# Editing a minibinder against a DUF1850 domain-containing protein

The target is a DUF1850 domain-containing protein from unclassified Ammoniphilus.

Target sequence: MKRSKLGIGAILILSLLFFFPHHKTEVSFQENIIYLSDEAFSIGWIHSVEKEEWLEFYERRGNQILLTKTQFKTYGAGVPSSGKSSLTEDGYVEVEINRKMDELRLVVSPRVKSTMHLNNHDLLLYEIVEPYNEVVIKPVSLPVYQYAIYLLKREGLS

Starting binder: SEFPERVRRVLEALDAGDDEKALRLFDESLKKIPPDEIDEQQISSVFFVVDDLELLKEHFRIVKKYLPEEQTEFFRTKFPPYLANV

All structures and binding outcomes here are computed predictions, with nothing measured in an assay.

## Q to Y at position 42, F to V at position 48

In binder helix 3, Q42 touches target V107 and hydrogen-bonds to E134, while F48 lies against target W45, H47 and W54. Here is the prediction for the pair: binding is up.

Y42 keeps both partners and adds a hydrogen bond to target R105, and V48 still reaches both tryptophans. The wider reach of tyrosine may help, though the edits cannot be separated. This mutant becomes the parent, the design that further edits build on.

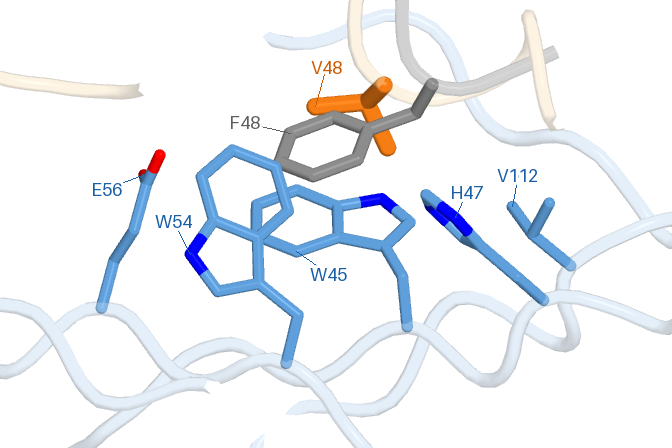
F to V at position 48 near target W45, H47 and W54, with the old side chain gray, the new one orange and target residues blue. Each close-up shows one of several predicted models, with close polar atoms joined by dashes; only those that persist from model to model count as bonds in the text.

## Y to N at position 42, P to F at position 81

Binder Y42 spans target R105, V107 and E134, and loop residue P81 rests on target F72. With these two swapped, binding drops, per the model.

N42 hydrogen-bonds to target R105 and E134 but gives up the ring's packing. F81 adds target T74 and G78, apparently without compensating. The parent stays.

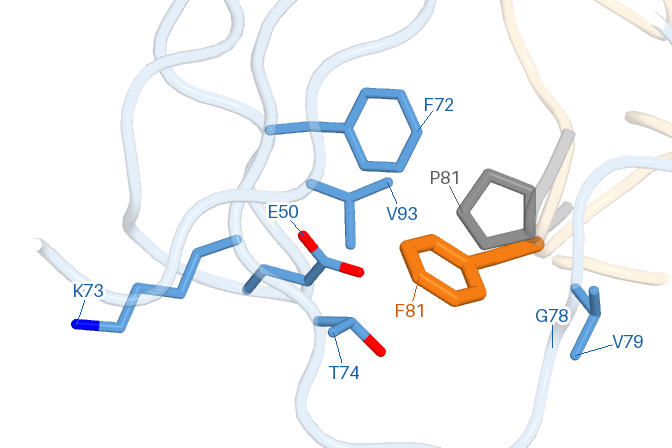
P to F at position 81, with target F72, T74 and G78.

## L to W at position 14, F to L at position 79

Binder L14, in helix 1, makes a backbone hydrogen bond to target R111, and loop residue F79 leans on target W54. Following these edits, predicted binding is reduced.

W14 lies against target R111, while L79 leaves W54 and only grazes target F72. Losing an aromatic pairing is a plausible cost, and neither edit is kept.

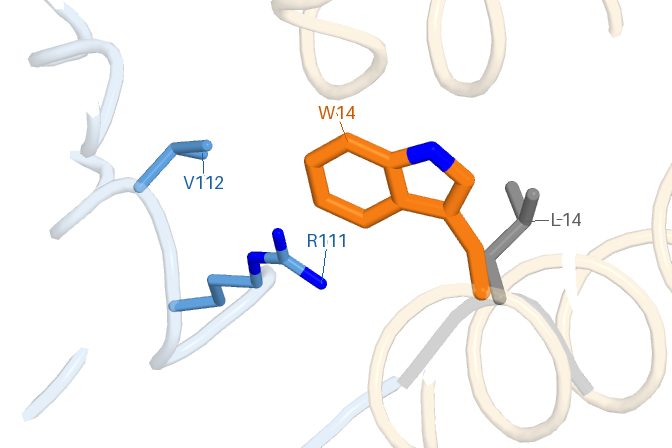
L to W at position 14, with target R111 and V112.

## E to D at position 40, Y to N at position 42

In helix 3, binder E40 forms a salt bridge with target R99, and Y42 covers target R105, V107 and E134. The binder bearing both edits is predicted to engage the target less tightly than the parent does.

D40 preserves the bridge, but N42 hardly reaches target E134. Both asparagine mutants fall behind, suggesting that a short polar side chain suits position 42 poorly.

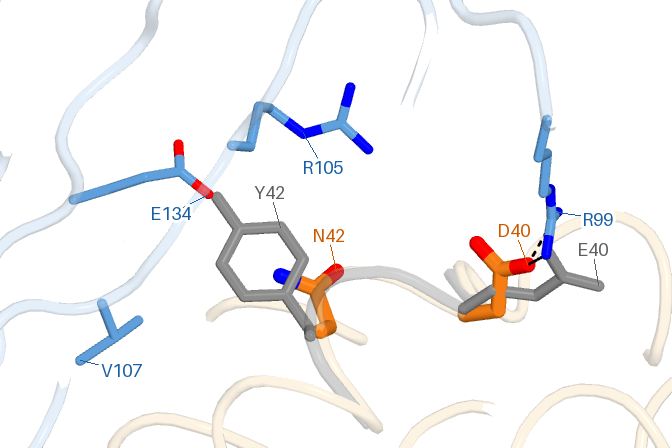
E to D at position 40 and Y to N at position 42, with target R99, R105, V107 and E134.

## R to Y at position 8, D to F at position 15

Binder R8 and D15, in helix 1, both touch target Y132; D15 also hydrogen-bonds to it and pairs with target R111. In the model, these edits render the binder much less sticky.

Y8 only brushes target Y132, and F15 packs there without either polar interaction. Rings seem poor substitutes for this charged pair, so the parent stands.

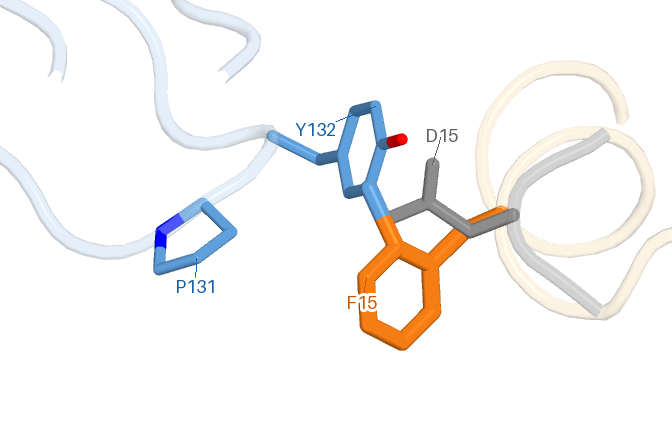
D to F at position 15 near target P131 and Y132, with the old binder laid onto the new pose.

## D to Q at position 39, V to E at position 50

Both sit in binder loops, where D39 forms a salt bridge with target R105 and V50 skims target H47. The computed call: binding is down.

Q39 nearly loses target R105, and E50 bonds to target H47 only through backbone. Binder Q41 also loses its hydrogen bonds to the target backbone, so the cost may be spread around. Both edits are dropped.

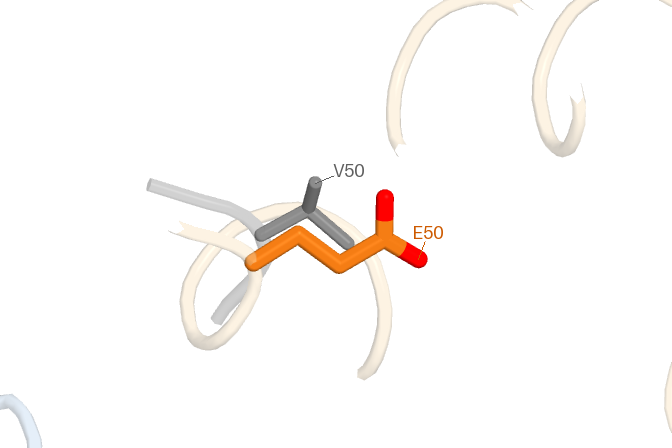
V to E at position 50, with no target residue near enough to draw.

## R to L at position 8, E to Q at position 40

Binder R8 rests on target Y132, and E40 pairs with target R99. Try removing both charges, and binding falls sharply, per the model.

The mutant cannot be placed reliably on the target, leaving no contacts to interpret. Both replacements of R8 accompany large losses, hinting that it matters, but neither comes alone.

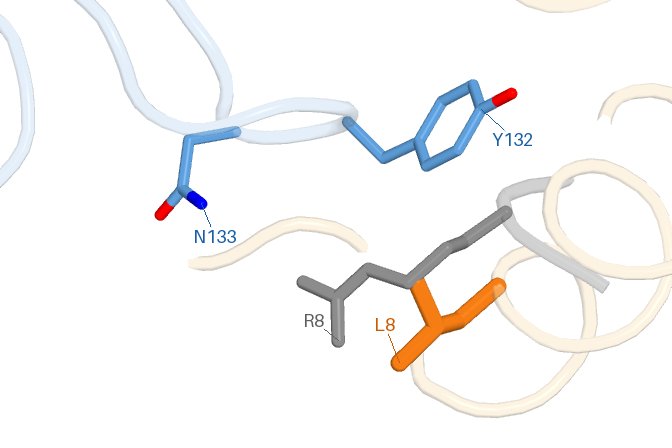
R to L at position 8, with target Y132 and N133.

## Y to F at position 42, Y to K at position 82

Binder Y42 hydrogen-bonds to target R105 and E134, and loop residue Y82 to target E50. After these edits, modelled binding is weaker.

F42 holds no lasting contact, and K82 just grazes target H47. The missing hydroxyl may leave the ring at 42 unanchored, though the lost bond to target E50 could matter too. The parent remains.

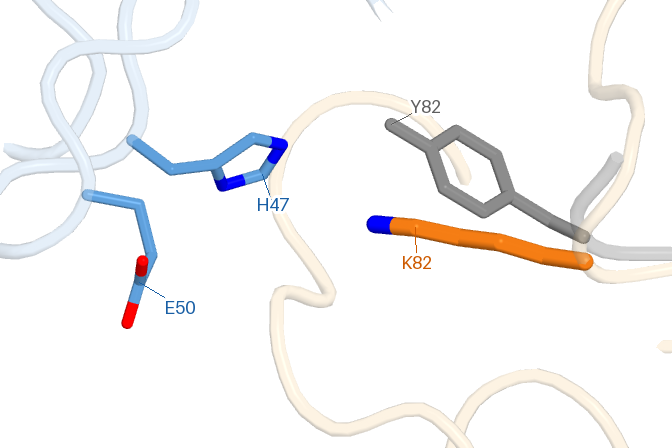
Y to K at position 82, with target H47 and E50.

## D to R at position 15, Y to H at position 82

Binder D15 engages target R111 and Y132, while Y82 bonds to target E50. This mutant is expected to hold the target less tightly than the parent does.

H82 retains its bond and adds target W54. R15 keeps only packing on target Y132, which binder R8 and E12 now leave. Putting a positive charge near target R111 is the likelier problem, and the pair is discarded.

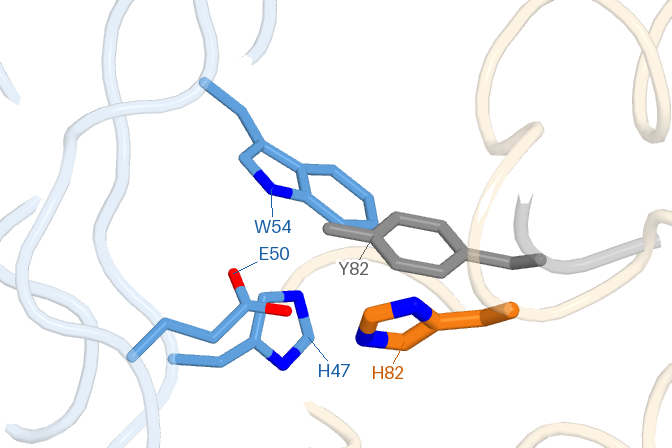
Y to H at position 82, with target H47, E50 and W54.

## P to A at position 4, V to H at position 49

Binder P4, in helix 1, has no consistent contact in the parent, and V49, in helix 3, only skims target S109, R111 and V112. These edits make the binder stickier in the prediction.

A4 settles against target E134. H49 hydrogen-bonds to the target V107 backbone, bonds through its own backbone to R111, and packs on V112. Histidine plausibly fills an underused polar spot, and alanine may suit the helix. This is the new parent.

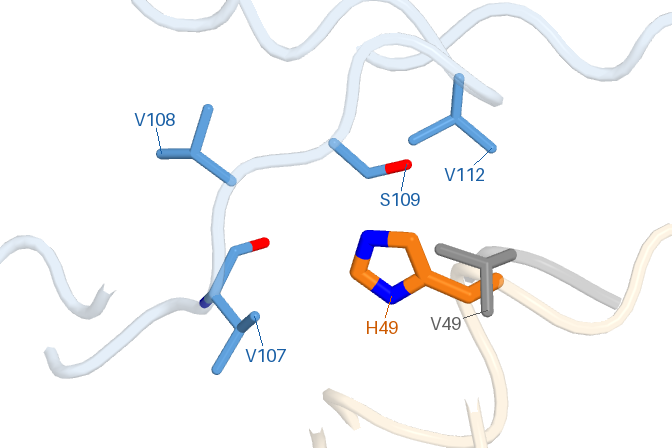
V to H at position 49, with target V107, V108, S109 and V112.

## Q to D at position 41, Y to R at position 82

Binder Q41, in helix 3, hydrogen-bonds to the backbone of target E103 and R105, and Y82 touches target E50 and W54. The predicted verdict: binding is about flat.

D41 keeps only target R105. R82 forms a salt bridge with target E50, hydrogen-bonds to H47 and still touches W54. Gains and losses may cancel, and the parent is retained.

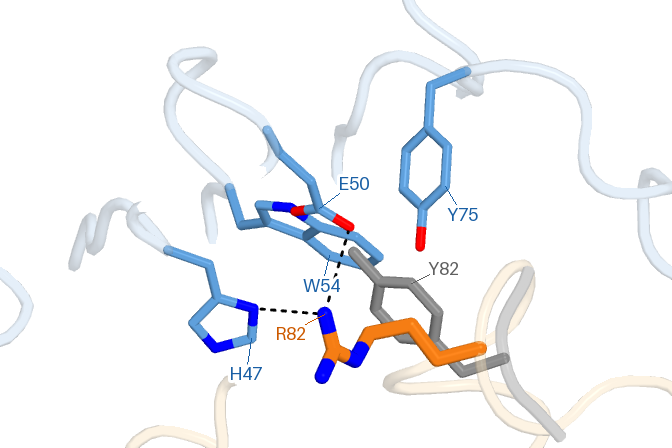
Y to R at position 82, with target H47, E50 and W54.

## S to N at position 45, V to F at position 48

In helix 3, binder S45 lightly touches target R105 through V107, and V48 meets target W45 and H47. With both changed, binding holds roughly steady, per the model.

N45 hydrogen-bonds to the backbone of target R105 and V107. F48 packs against target W45 and E56 but loses the backbone bond to H47. The added contacts bring no clear benefit, so neither edit carries forward.

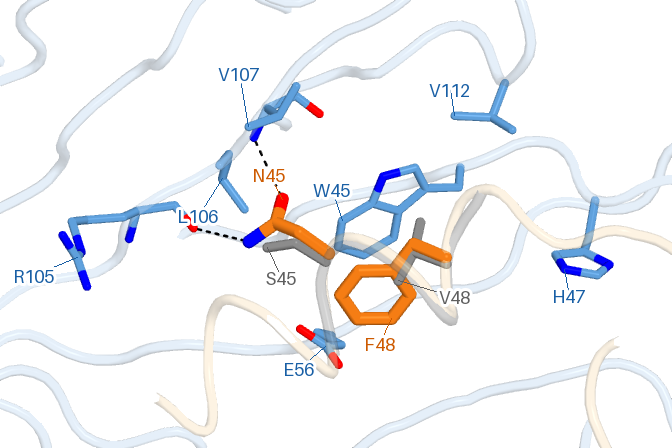
S to N at position 45 and V to F at position 48, with target W45, E56, R105 and V107.

## D to N at position 39, F to M at position 74

Binder D39 pairs with target R105, and F74, in helix 5, lies against target R99. Following these edits, predicted binding is greatly reduced.

N39 almost loses target R105, while M74 still touches R99. The binder's N-terminus also lets go of target R105 and E134. The lost charge or ring could contribute, but the contacts leave the size of the drop unexplained.

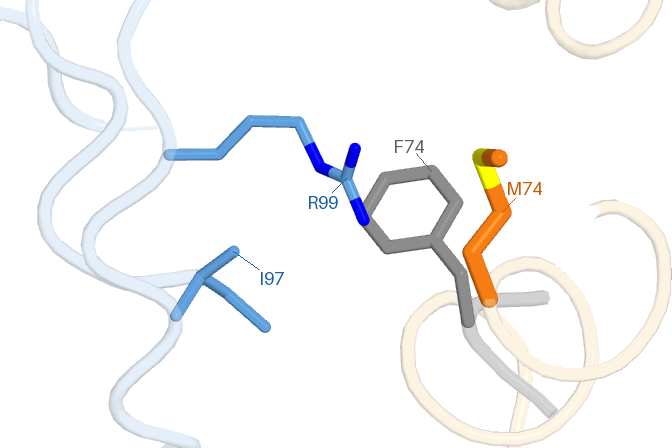
F to M at position 74, with target I97 and R99.

## L to F at position 11, Q to G at position 41

Binder L11, in helix 1, touches target Y132, and Q41 bonds to the backbone of target E103 and R105. The mutant is predicted to bind about as tightly as the parent.

F11 adds target V107, while G41 gives up both hydrogen bonds. Either Q41 is dispensable or the extra packing offsets its loss. The parent is unchanged.

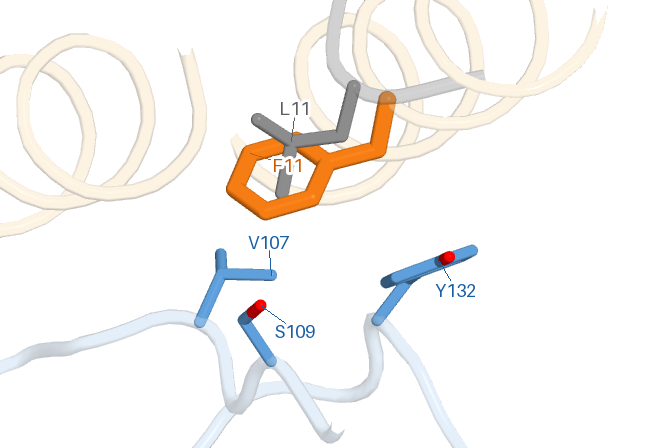
L to F at position 11, with target V107, S109 and Y132.

## Q to D at position 41, V to L at position 48

Binder Q41 holds the target backbone at E103 and R105, and V48 contacts target W45 and H47. Together, the edits leave the modelled binder far less sticky.

D41 again keeps only target R105, and L48 repeats valine's contacts, which explains little. D41 was tolerated alongside R82, so leucine may fit badly, or R82 may have masked a cost. Neither edit stays.

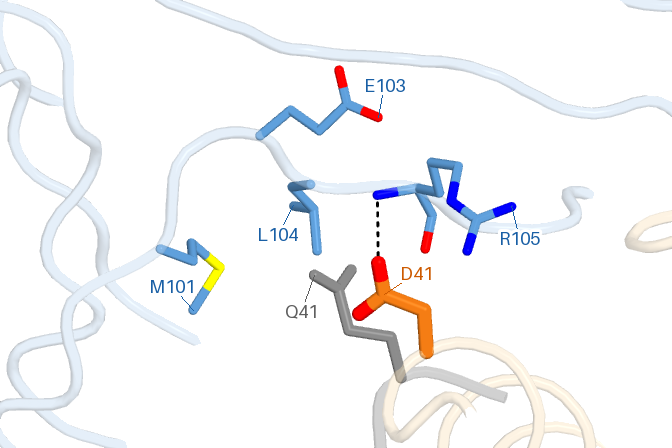
Q to D at position 41, with target M101, E103, L104 and R105.

## D to Y at position 39, Y to H at position 66

Binder D39 bridges to target R105, while Y66, in helix 4, has no stable target contact. Here is the model's call: binding is essentially level.

Neither new side chain holds on to the target, though binder E37 picks up target M101. The salt bridge therefore looks dispensable, which cautions against blaming the earlier losses on position 39 alone. The parent stays.

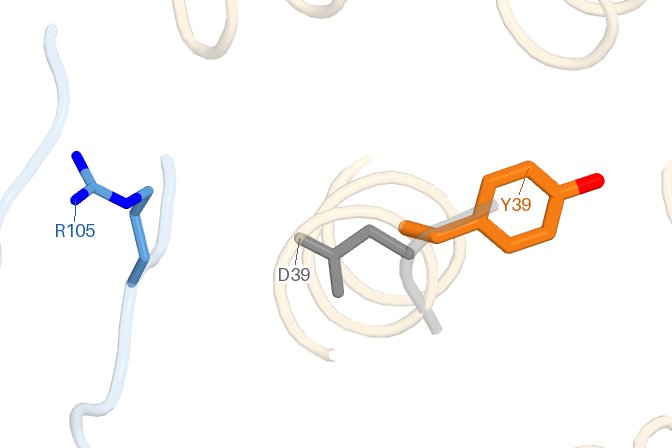
D to Y at position 39, with target R105.

## Y to L at position 42, V to F at position 48

In this parent, binder Y42 no longer has a steady contact, and V48 meets target W45 and H47. Make both swaps and binding rises, per the model.

L42 packs against target R105 and L106. F48 spans target W45, W54 and E56 and keeps the backbone bond to H47. Since F48 gave no gain alongside N45, the benefit probably depends on leucine or on the combination. This mutant becomes the parent.

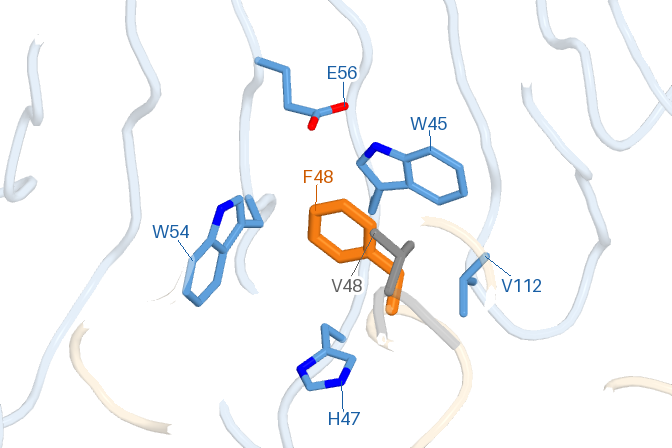
V to F at position 48, with target W45, H47, W54 and E56.

## S to D at position 45, F to V at position 74

Binder S45 hydrogen-bonds to the target V107 backbone, and F74 covers target L67, I97 and R99. With these edits, computed binding is much weaker.

D45 keeps the bond but puts a charge against nonpolar target L106 and V107. V74 reaches only target R99. Burying an acid and shrinking the hydrophobic contact could both hurt, and the edits are rejected.

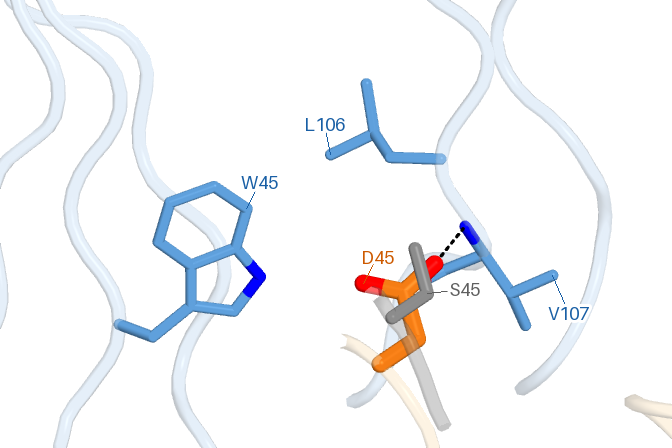
S to D at position 45, with target W45, L106 and V107.

## What the predictions favor

The best design is the parent carrying P to A at position 4, Q to L at position 42 and V to H at position 49, with the original F48 restored. It is predicted to bind far better than the starting binder, with a confidently modelled interface.

Final binder: SEFAERVRRVLEALDAGDDEKALRLFDESLKKIPPDEIDEQLISSVFFHVDDLELLKEHFRIVKKYLPEEQTEFFRTKFPPYLANV

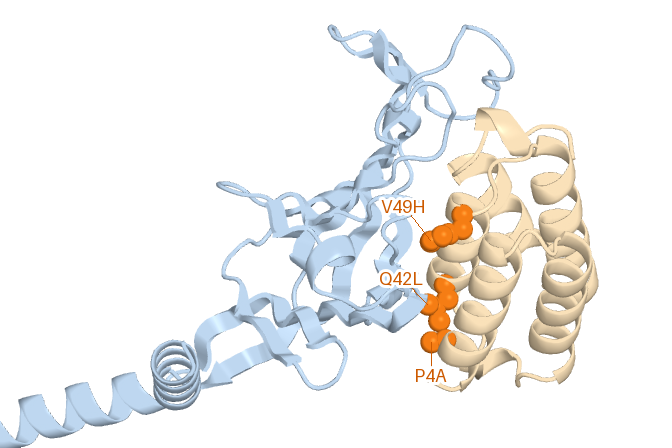
The final complex, with the target pale blue, the binder pale orange and side chains that differ from the start as orange spheres.

Every edit came paired, so individual preferences are inferences. In binder helix 3, the predictions favor leucine at 42 against target R105 and L106, a neutral polar residue at 45 for the V107 backbone, and histidine at 49 near S109 and V112. Phenylalanine at 48 covers target W45 and W54, although valine also serves. An acid at 40 pairs with target R99.

In helix 1, they favor alanine at 4, a hydrophobic residue at 11, R8 against target Y132, and D15 for target R111. Toward the C-terminus, they favor F74 over target L67 and I97, and F79 against target W54.

Binder positions 39, 41 and 82 tolerate some substitutions, depending on the accompanying edit. The predictions argue against replacing R8, D15 or F74, and against asparagine at 42, aspartate at 45 or leucine at 48.